Substitutions in a nanobody directed at a Pseudomonas AlpA-like protein

The target is the prophage CP4-57 regulatory, AlpA-like protein from Pseudomonas.

Target sequence: MHLDTQKTLIRQSSLIEHLDLSRSGLDKLRKKDATFPKPIKDGPHRQATNFYVVAEVEAWIQAQIEKRDNA

Starting nanobody (VHH), numbered sequentially along the chain: EVQLVESGGGVVQPGGSLRLSCAASGFVRLLSIDYWYRQAAGIERELIARIKALGGTNYVDSVKGRFTISRDNSENTMYLQMNSLRAEDTGLYYCAKTVPDTEVDEPTIWGQGTLVTVSS

Co-folded model of the target and the binder:
Amino acid sequence: MHLDTQKTLIRQSSLIEHLDLSRSGLDKLRKKDATFPKPIKDGPHRQATNFYVVAEVEAWIQAQIEKRDNA
Amino acid sequence: EVQLVESGGGVVQPGGSLRLSCAASGFVRLLSIDYWYRQAAGIERELIARIKALGGTNYVDSVKGRFTISRDNSENTMYLQMNSLRAEDTGLYYCAKTVPDTEVDEPTIWGQGTLVTVSS
Repeated sequence: MHLDTQKTLIRQSSLIEHLDLSRSGLDKLRKKDATFPKPIKDGPHRQATNFYVVAEVEAWIQAQIEKRDNA
Repeated sequence: EVQLVESGGGVVQPGGSLRLSCAASGFVRLLSIDYWYRQAAGIERELIARIKALGGTNYVDSVKGRFTISRDNSENTMYLQMNSLRAEDTGLYYCAKTVPDTEVDEPTIWGQGTLVTVSS
């Protein structure tokens, strides 16, 4: 089975809505937490849209839950 | 495919409390938004509460301070604690879920509803 690329990626604007963050909140999170997934740019130019791999974000969320529960 | 099943509805007196549950089965994504809607007879279904992937919540003014949405990811279950119930809270309560994509965020998965009756 071949998965649709759109179903495995989420654009940054949708991600911040799902995570209940601001754009600046996401920027701060990325700077402070090296384990947060790295974005994929939709091209080499400065204004290229950032995307994130959904599975990586979900793994990060699960890891945060486990840290809290196991600490 | 994800399926949602509501439970916990019933008949309660004004001022009473109920706790609704929404159990999710199938492939459940952590990166999702969960919702509670309600529909009174003859009225459009209205959004009353939502909870986002990291736990951020929003409520409509009419339930703020009385209703609390929560989620237990280990049980794939979302809850609505309803306190200080009023006759106007009577209706069919639905849970709903959206999943991540590149489009505008709107619920795409719905439960069947559980009936809440506040009799006075």

Every structure and binding outcome here is a prediction drawn from a modelled interface, not a measurement.

1. The p.Leu31Phe/p.Asp105Met variant is predicted to bind worse than its parent, the starting design. In the parent, CDR1 Leu31 nestles among target Ile10, Leu15, His18, Leu19, Val57 and Glu58, while CDR3 Asp105 lies near the like charge of target Glu17. The variant cannot be placed reliably. A rigid phenyl ring may fit this largely hydrophobic patch poorly, although Met105 could also be responsible.

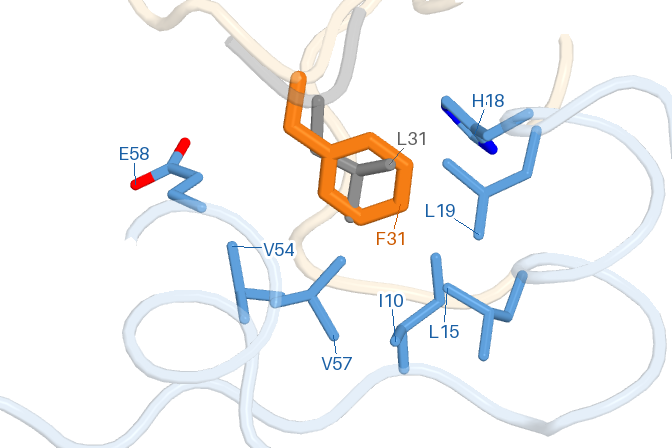
Close-up of p.Leu31Phe, with the old side chain gray, the new one orange and target residues, including Ile10, Leu15 and Val57, blue. The close-ups each come from a single predicted structure, whose polar contacts are dashed; the description keeps to bonds found in a majority of the models.

2. For p.Arg29Tyr/p.Gly56Thr, the prediction is greatly enhanced binding, and this variant becomes the parent. In CDR1, Tyr29 gives up arginine's salt bridge to target Glu58 but still lies against that residue and also reaches target Val54. In CDR2, Thr56 packs against and hydrogen-bonds to target Asp20, which glycine only grazes. Elsewhere, binder Thr98 gains a hydrogen bond to target His18. Added nonpolar contact and new polar pairing plausibly both contribute.

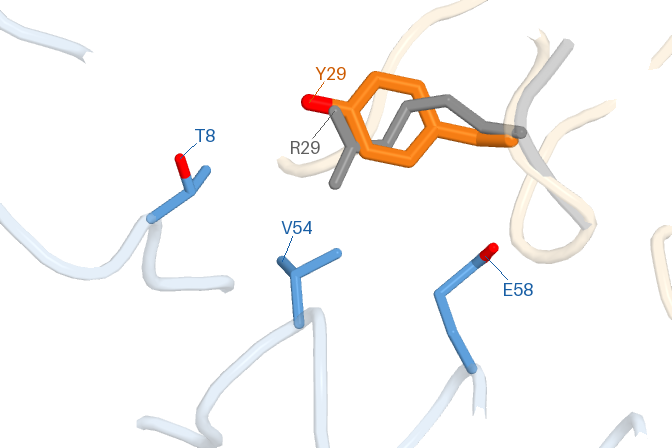
Binder p.Arg29Tyr beside target Thr8, Val54 and Glu58.

3. Incorporating p.Ile33Thr/p.Asp101Tyr is expected to reduce affinity. CDR1 Thr33 replaces isoleucine's packing against target His18 with a hydrogen bond, while binder Thr98 trades its own bond to that histidine for packing. In CDR3, Asp101 only skims the target and Tyr101 finds no lasting contact. The histidine may be better served by a nonpolar neighbour at binder position 33, though the substitutions are not separated.

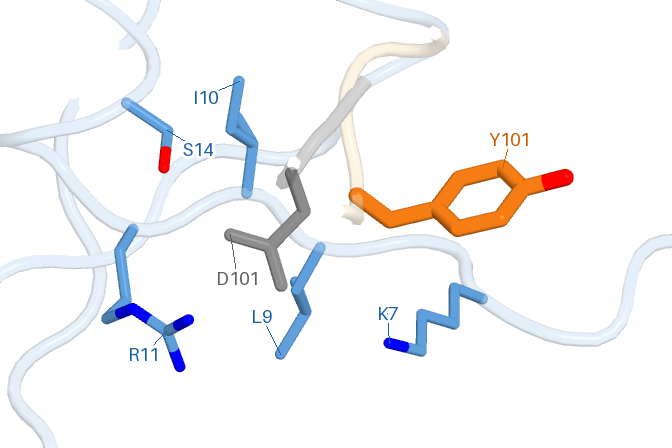
Binder p.Asp101Tyr near target Leu9, Ile10, Arg11 and Ser14.

4. The p.Leu31Met/p.Pro100Val/p.Asp101Trp variant is modelled as binding worse than the parent. Binder Met31 keeps the backbone hydrogen bond to target Glu58, but its packing shifts from target Ile10, Leu15, Leu19 and Ile61 toward Val54 and Glu58. In CDR3, Val100 loses proline's contact with target Val54, and Trp101 hardly engages. Removing proline may also loosen the loop, but no single substitution can be blamed.

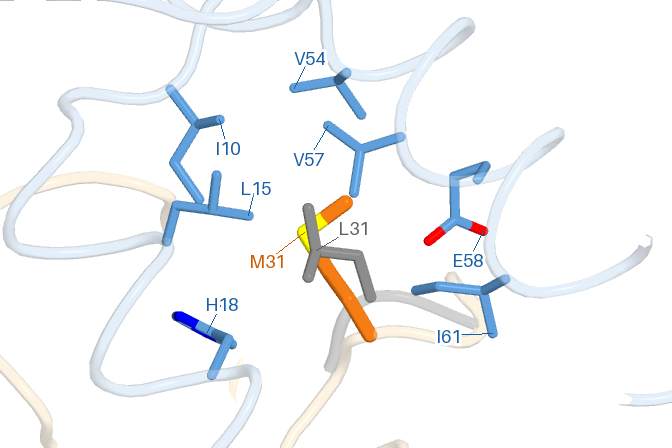
Binder p.Leu31Met among target Ile10, Leu15, His18, Val54 and Val57.

5. For p.Tyr29Lys/p.Lys52Gln, the predicted effect is sharply reduced binding, with no dependable bound structure. In the parent, Tyr29 covers target Val54 and Glu58, while CDR2 Lys52 forms salt bridges with target Glu17 and Asp20 and bonds to the Glu17 backbone. The variant removes an aromatic surface at one site and a charge at the other, and their separate costs are unknown.

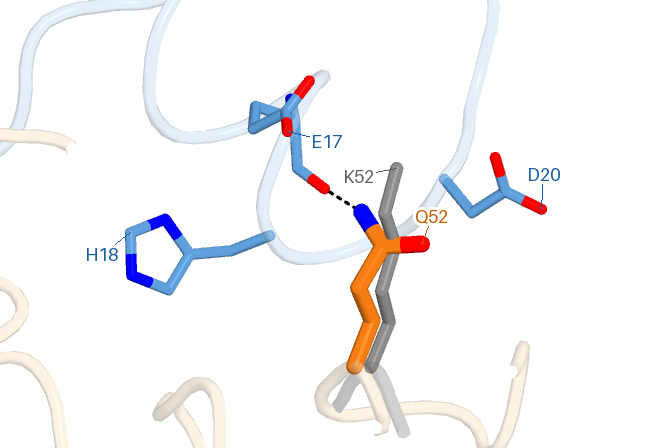
Binder p.Lys52Gln beside target Glu17, His18 and Asp20.

6. Introducing p.Leu54Gln/p.Val104Ile is expected to lower affinity greatly. The parent's CDR2 Leu54 rests on target Leu19, Trp60 and Ile61, and its CDR3 Val104 touches target Glu17. The variant's position on the target is uncertain. Placing a polar amide against such a hydrophobic surface seems a likelier cause than the modest enlargement at binder position 104.

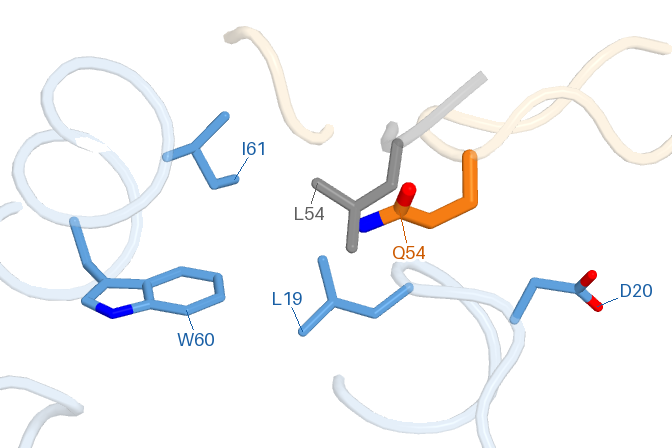
Binder p.Leu54Gln with target Leu19, Asp20, Trp60 and Ile61.

7. The p.Leu54Phe/p.Thr98Phe/p.Val104Ile variant is predicted to bind far worse and yields no trustworthy complex. Phenylalanine keeps binder position 54 hydrophobic but may be too bulky beside target Leu19, Trp60 and Ile61. At CDR3 position 98, it removes the hydroxyl that bonds to target His18. Binder Ile104 is shared with the previous variant, so it cannot be cleared either.

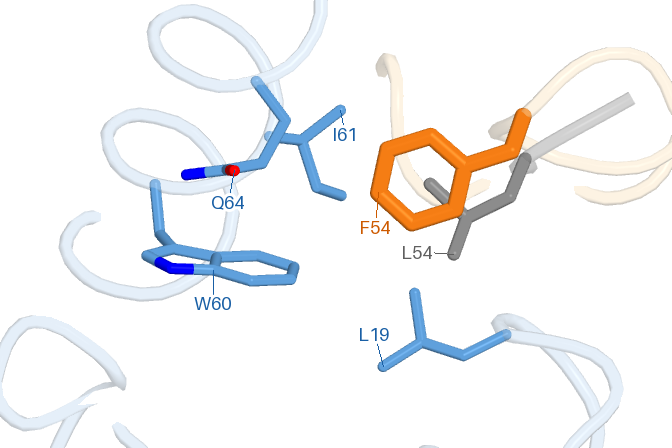
Binder p.Leu54Phe with target Leu19, Trp60, Ile61 and Gln64.

8. For p.Leu31Ile/p.Ser32Thr, predicted binding is about unchanged, and the parent is retained. Binder Ile31 contacts target His18, Val54, Val57 and Glu58 and preserves the backbone bond to Glu58. Binder Thr32, like serine, only brushes target His18. Since Met31 makes the same contacts in variant 4, that packing shift alone probably does not explain the earlier decline.

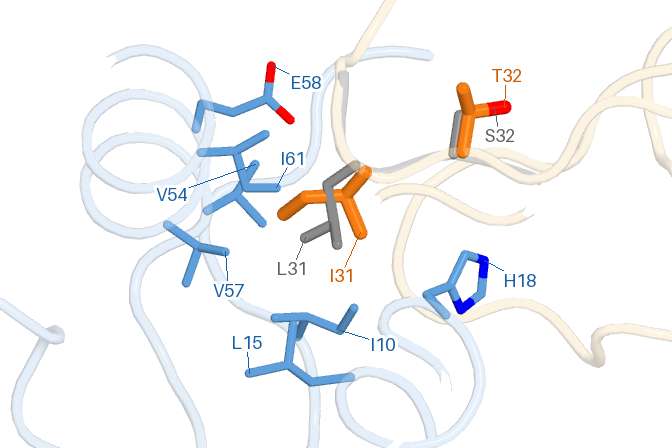
Binder p.Leu31Ile/p.Ser32Thr near target His18, Val54, Val57 and Glu58.

9. Incorporating p.Leu30Trp/p.Leu31Tyr/p.Thr102Val is expected to reduce affinity severely. The parent's Leu30 lies against target Glu58, Ile61 and Gln62, and both CDR1 leucines hydrogen-bond to that glutamate through their backbones. CDR3 Thr102 makes only glancing contact. No reliable arrangement emerges for the variant, perhaps because adjacent large aromatics cannot fit where the leucines do.

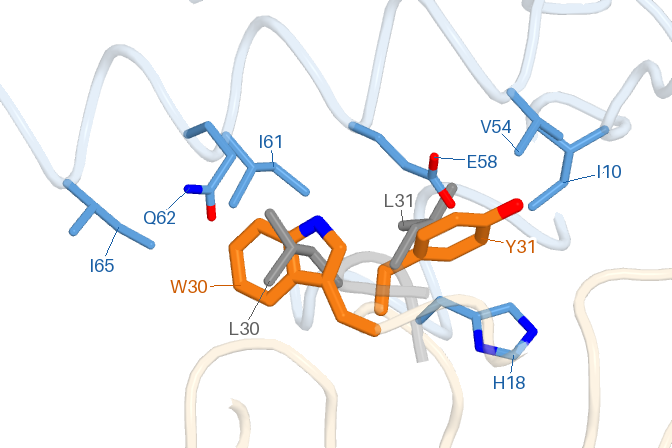
Binder p.Leu30Trp/p.Leu31Tyr with target Ile10, His18, Glu58, Ile61 and Gln62.

10. The p.Lys52His/p.Val104Arg variant is predicted to bind better and becomes the parent. Binder His52 packs against target His18 and Asp20, giving up lysine's salt bridges and its bond to the target Glu17 backbone. Binder Arg104 loses valine's contact with target Glu17 and has no stable partner. These contacts do not readily explain the gain, but they suggest the salt bridges are dispensable.

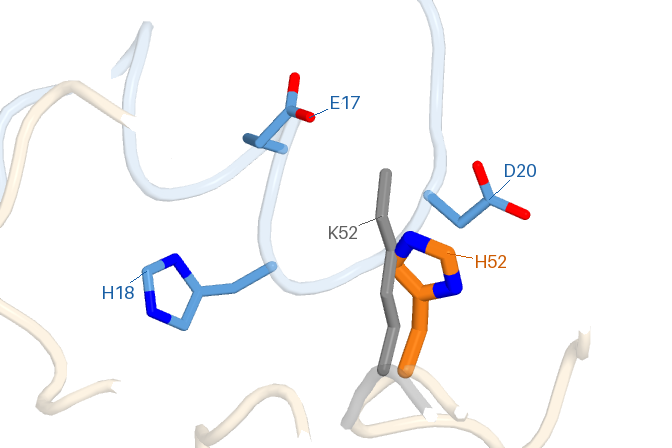
Binder p.Lys52His beside target Glu17, His18 and Asp20.

11. For p.Val99Ile/p.Thr102Pro, the prediction is reduced binding. In CDR3, Ile99 loses valine's faint contact with target His18, while Pro102 newly touches target Thr8. Binder Asp105 gains a salt bridge to target Arg11 and binder Glu106 a hydrogen bond to target Ser14, but binder Thr98 loses its bond to target His18. That loss, or strain from the proline, may outweigh the additions.

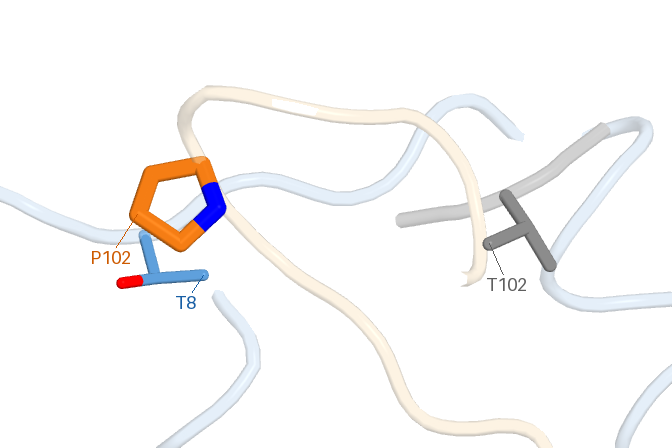
Binder p.Thr102Pro near target Thr8, with the parent overlaid on the variant's pose.

12. Introducing p.Tyr29Lys/p.Leu30Ile is expected to lower affinity. Binder Lys29 touches target Glu58 without forming a salt bridge and no longer reaches target Val54. Binder Ile30 keeps its backbone bond and packs against target Glu58 and Ile61, but loses Gln62 and Ile65. The bond from binder Thr98 to target His18 also disappears. Thinner coverage of this target helix is a plausible cause.

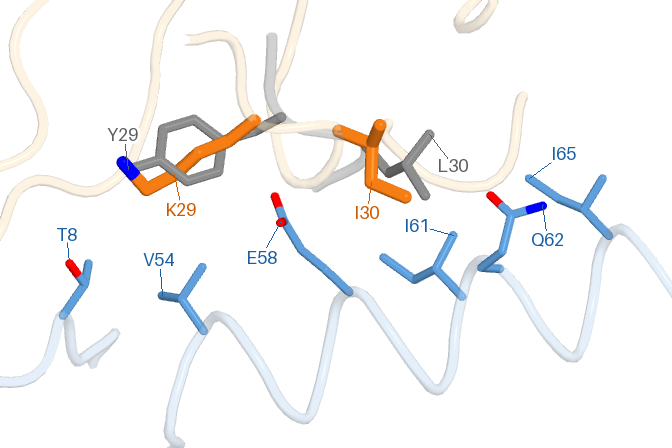
Binder p.Tyr29Lys/p.Leu30Ile along target Val54, Glu58, Ile61, Gln62 and Ile65.

13. The p.Val99Ile/p.Glu106Thr/p.Pro107Val variant is modelled as binding better and becomes the parent. In CDR3, Thr106 settles against target Ile10 and His18, whereas glutamate has no steady partner. Binder Ile99 and Val107 make little or no contact. Binder Asp105 gains packing against target Ile10 and a bond to the target Arg11 backbone, and the bond between binder Thr98 and target His18 now involves backbone. A smaller, uncharged residue and the removal of proline may together let the loop seat more closely.

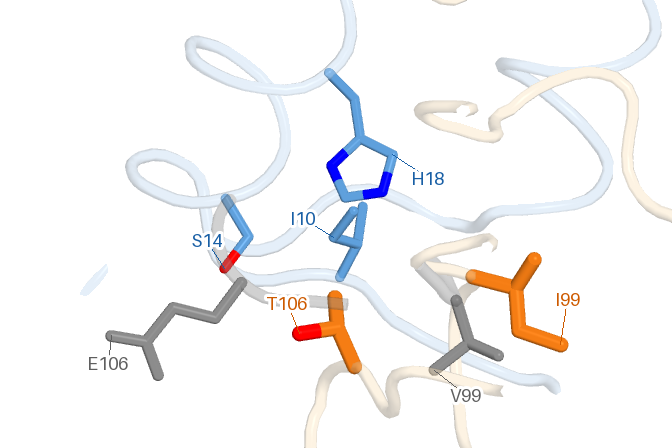
Binder p.Val99Ile/p.Glu106Thr near target Ile10, Ser14 and His18, with the parent overlaid on the variant's pose.

14. For p.Thr98His/p.Thr102Leu/p.Asp105His, the computed effect is reduced binding. Binder His98 touches target His18 without a hydrogen bond, and Leu102 loses threonine's bond to target Thr8. Binder His105 gives up aspartate's contacts with target Ile10, Arg11 and Ser14. Binder Arg104 now reaches target Leu9 and Phe51 and forms a salt bridge with target Asp42, apparently too little to replace the CDR3 hydrogen bonds.

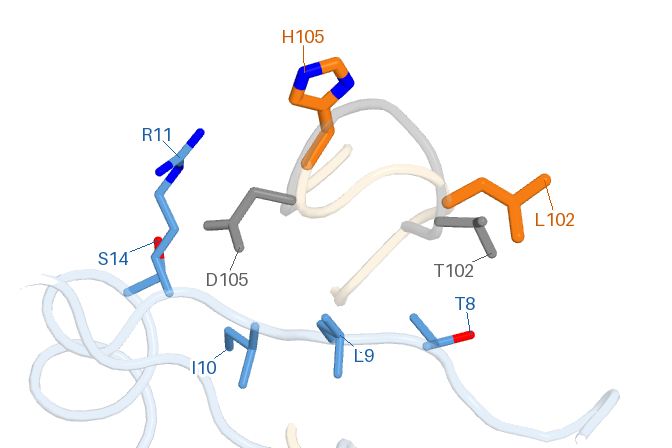
Binder p.Thr102Leu/p.Asp105His with target Thr8, Ile10, Arg11 and Ser14.

15. Incorporating p.Tyr29Lys/p.His52Asn/p.Asp105Trp is expected to cut affinity sharply, and the complex cannot be modelled with confidence. Each binder loop loses a contacting side chain: Tyr29 at target Val54 and Glu58, His52 at target His18 and Asp20, and Asp105 at target Ile10, Arg11 and Ser14. Tryptophan cannot accept hydrogen bonds as aspartate does, but its share of the loss is unresolved.

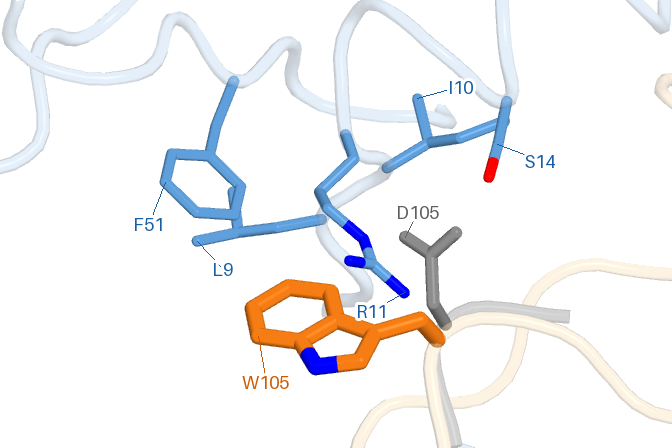
Binder p.Asp105Trp with target Leu9, Ile10, Arg11, Ser14 and Phe51.

16. The p.Leu30Pro/p.Thr98Ile variant is predicted to bind far worse and has no well-defined placement. In the parent, the Leu30 backbone bonds to target Glu58, and Thr98 bonds to target His18. Proline lacks an amide hydrogen and restricts the backbone, so it may break the CDR1 attachment. The larger, nonpolar Ile98 may disturb CDR3 as well.

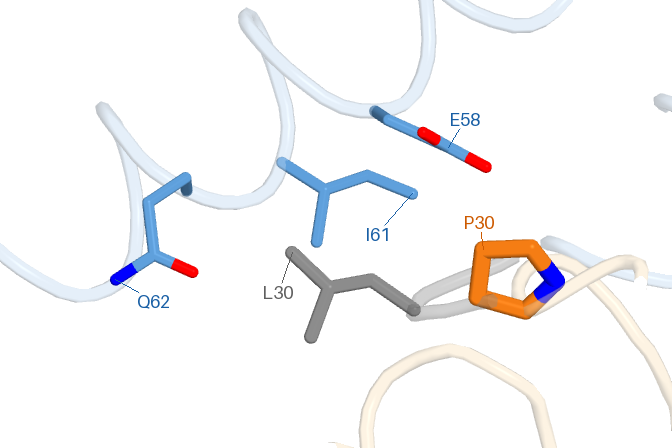
Binder p.Leu30Pro beside target Glu58, Ile61 and Gln62.

17. For p.Ala53Ser/p.Leu54Ile, the prediction is greatly reduced binding. CDR2 Ser53 keeps the backbone-to-backbone bond with target His18 and adds another through its hydroxyl. Binder Ile54 still touches target Leu19 but loses Trp60 and Ile61, and binder Asp105 slips off target Ile10. Isoleucine branches closer to the backbone than leucine, which suggests that shape matters here as well as hydrophobicity, although serine may contribute.

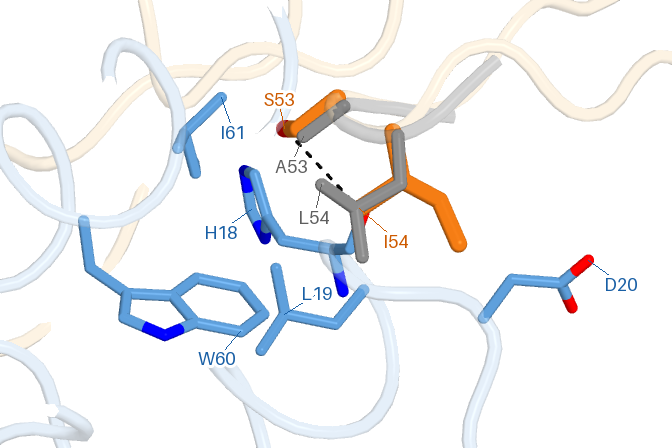
Binder p.Ala53Ser/p.Leu54Ile with target His18, Leu19, Trp60 and Ile61.

18. Introducing p.Ala53Phe/p.Asp105Glu/p.Thr106His is expected to weaken affinity greatly. In the parent, Ala53 pairs backbones with target His18, Asp105 bonds to target Arg11 and Ser14, and Thr106 rests on target Ile10 and His18. Every replacement is larger, so crowding is plausible, but there is no credible bound structure to confirm it.

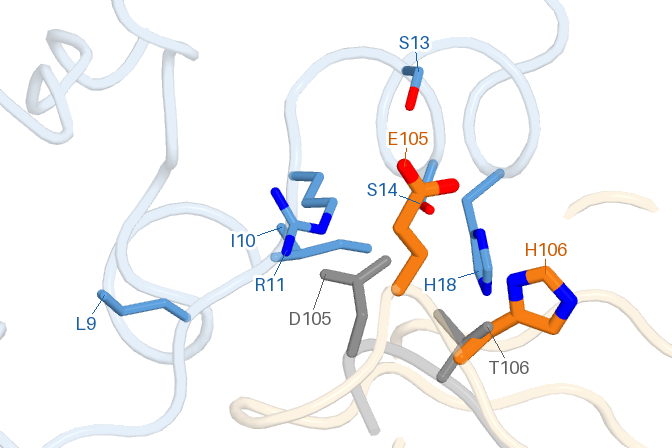
Binder p.Asp105Glu/p.Thr106His near target Ile10, Arg11, Ser14 and His18, with the variant overlaid on the parent's pose.

The best design overall is variant 13, which carries p.Arg29Tyr/p.Lys52His/p.Gly56Thr/p.Val99Ile/p.Val104Arg/p.Glu106Thr/p.Pro107Val. It is predicted to bind far better than the starting nanobody, and its interface is modelled with confidence.

Final sequence: EVQLVESGGGVVQPGGSLRLSCAASGFVYLLSIDYWYRQAAGIERELIARIHALGTTNYVDSVKGRFTISRDNSENTMYLQMNSLRAEDTGLYYCAKTIPDTERDTVTIWGQGTLVTVSS

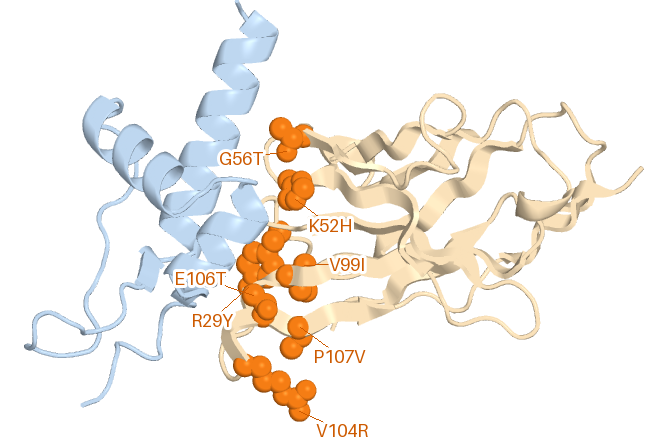
The whole final complex, with the target pale blue, the binder pale orange and side chains that differ from the start as orange spheres.

The predictions favor an aliphatic core of binder Leu30, Leu31 and Leu54 against the target's helices. Leu30 and Leu31 also hold target Glu58 through their backbones, while Leu54 covers target Leu19, Trp60 and Ile61. Isoleucine appears tolerated at binder position 31, but every variant altering position 54 fares far worse. Target His18 is a second focus, surrounded by binder Ile33, His52, Thr98 and Thr106 and the backbone of the small Ala53.

Around this core, the favored binder has an aromatic Tyr29 over target Val54 and short polar side chains for hydrogen bonds: Thr56 to target Asp20, Thr102 to target Thr8, and Asp105 to target Ser14 and the Arg11 backbone.

Because the substitutions all come in groups, advice on single positions remains an inference. The predictions disfavor aromatics at binder positions 30, 31, 53 and 54, proline at 30, lysine at 29, and larger residues at 98 and 105. They favor close nonpolar fit and preserved hydrogen bonds over additional salt bridges.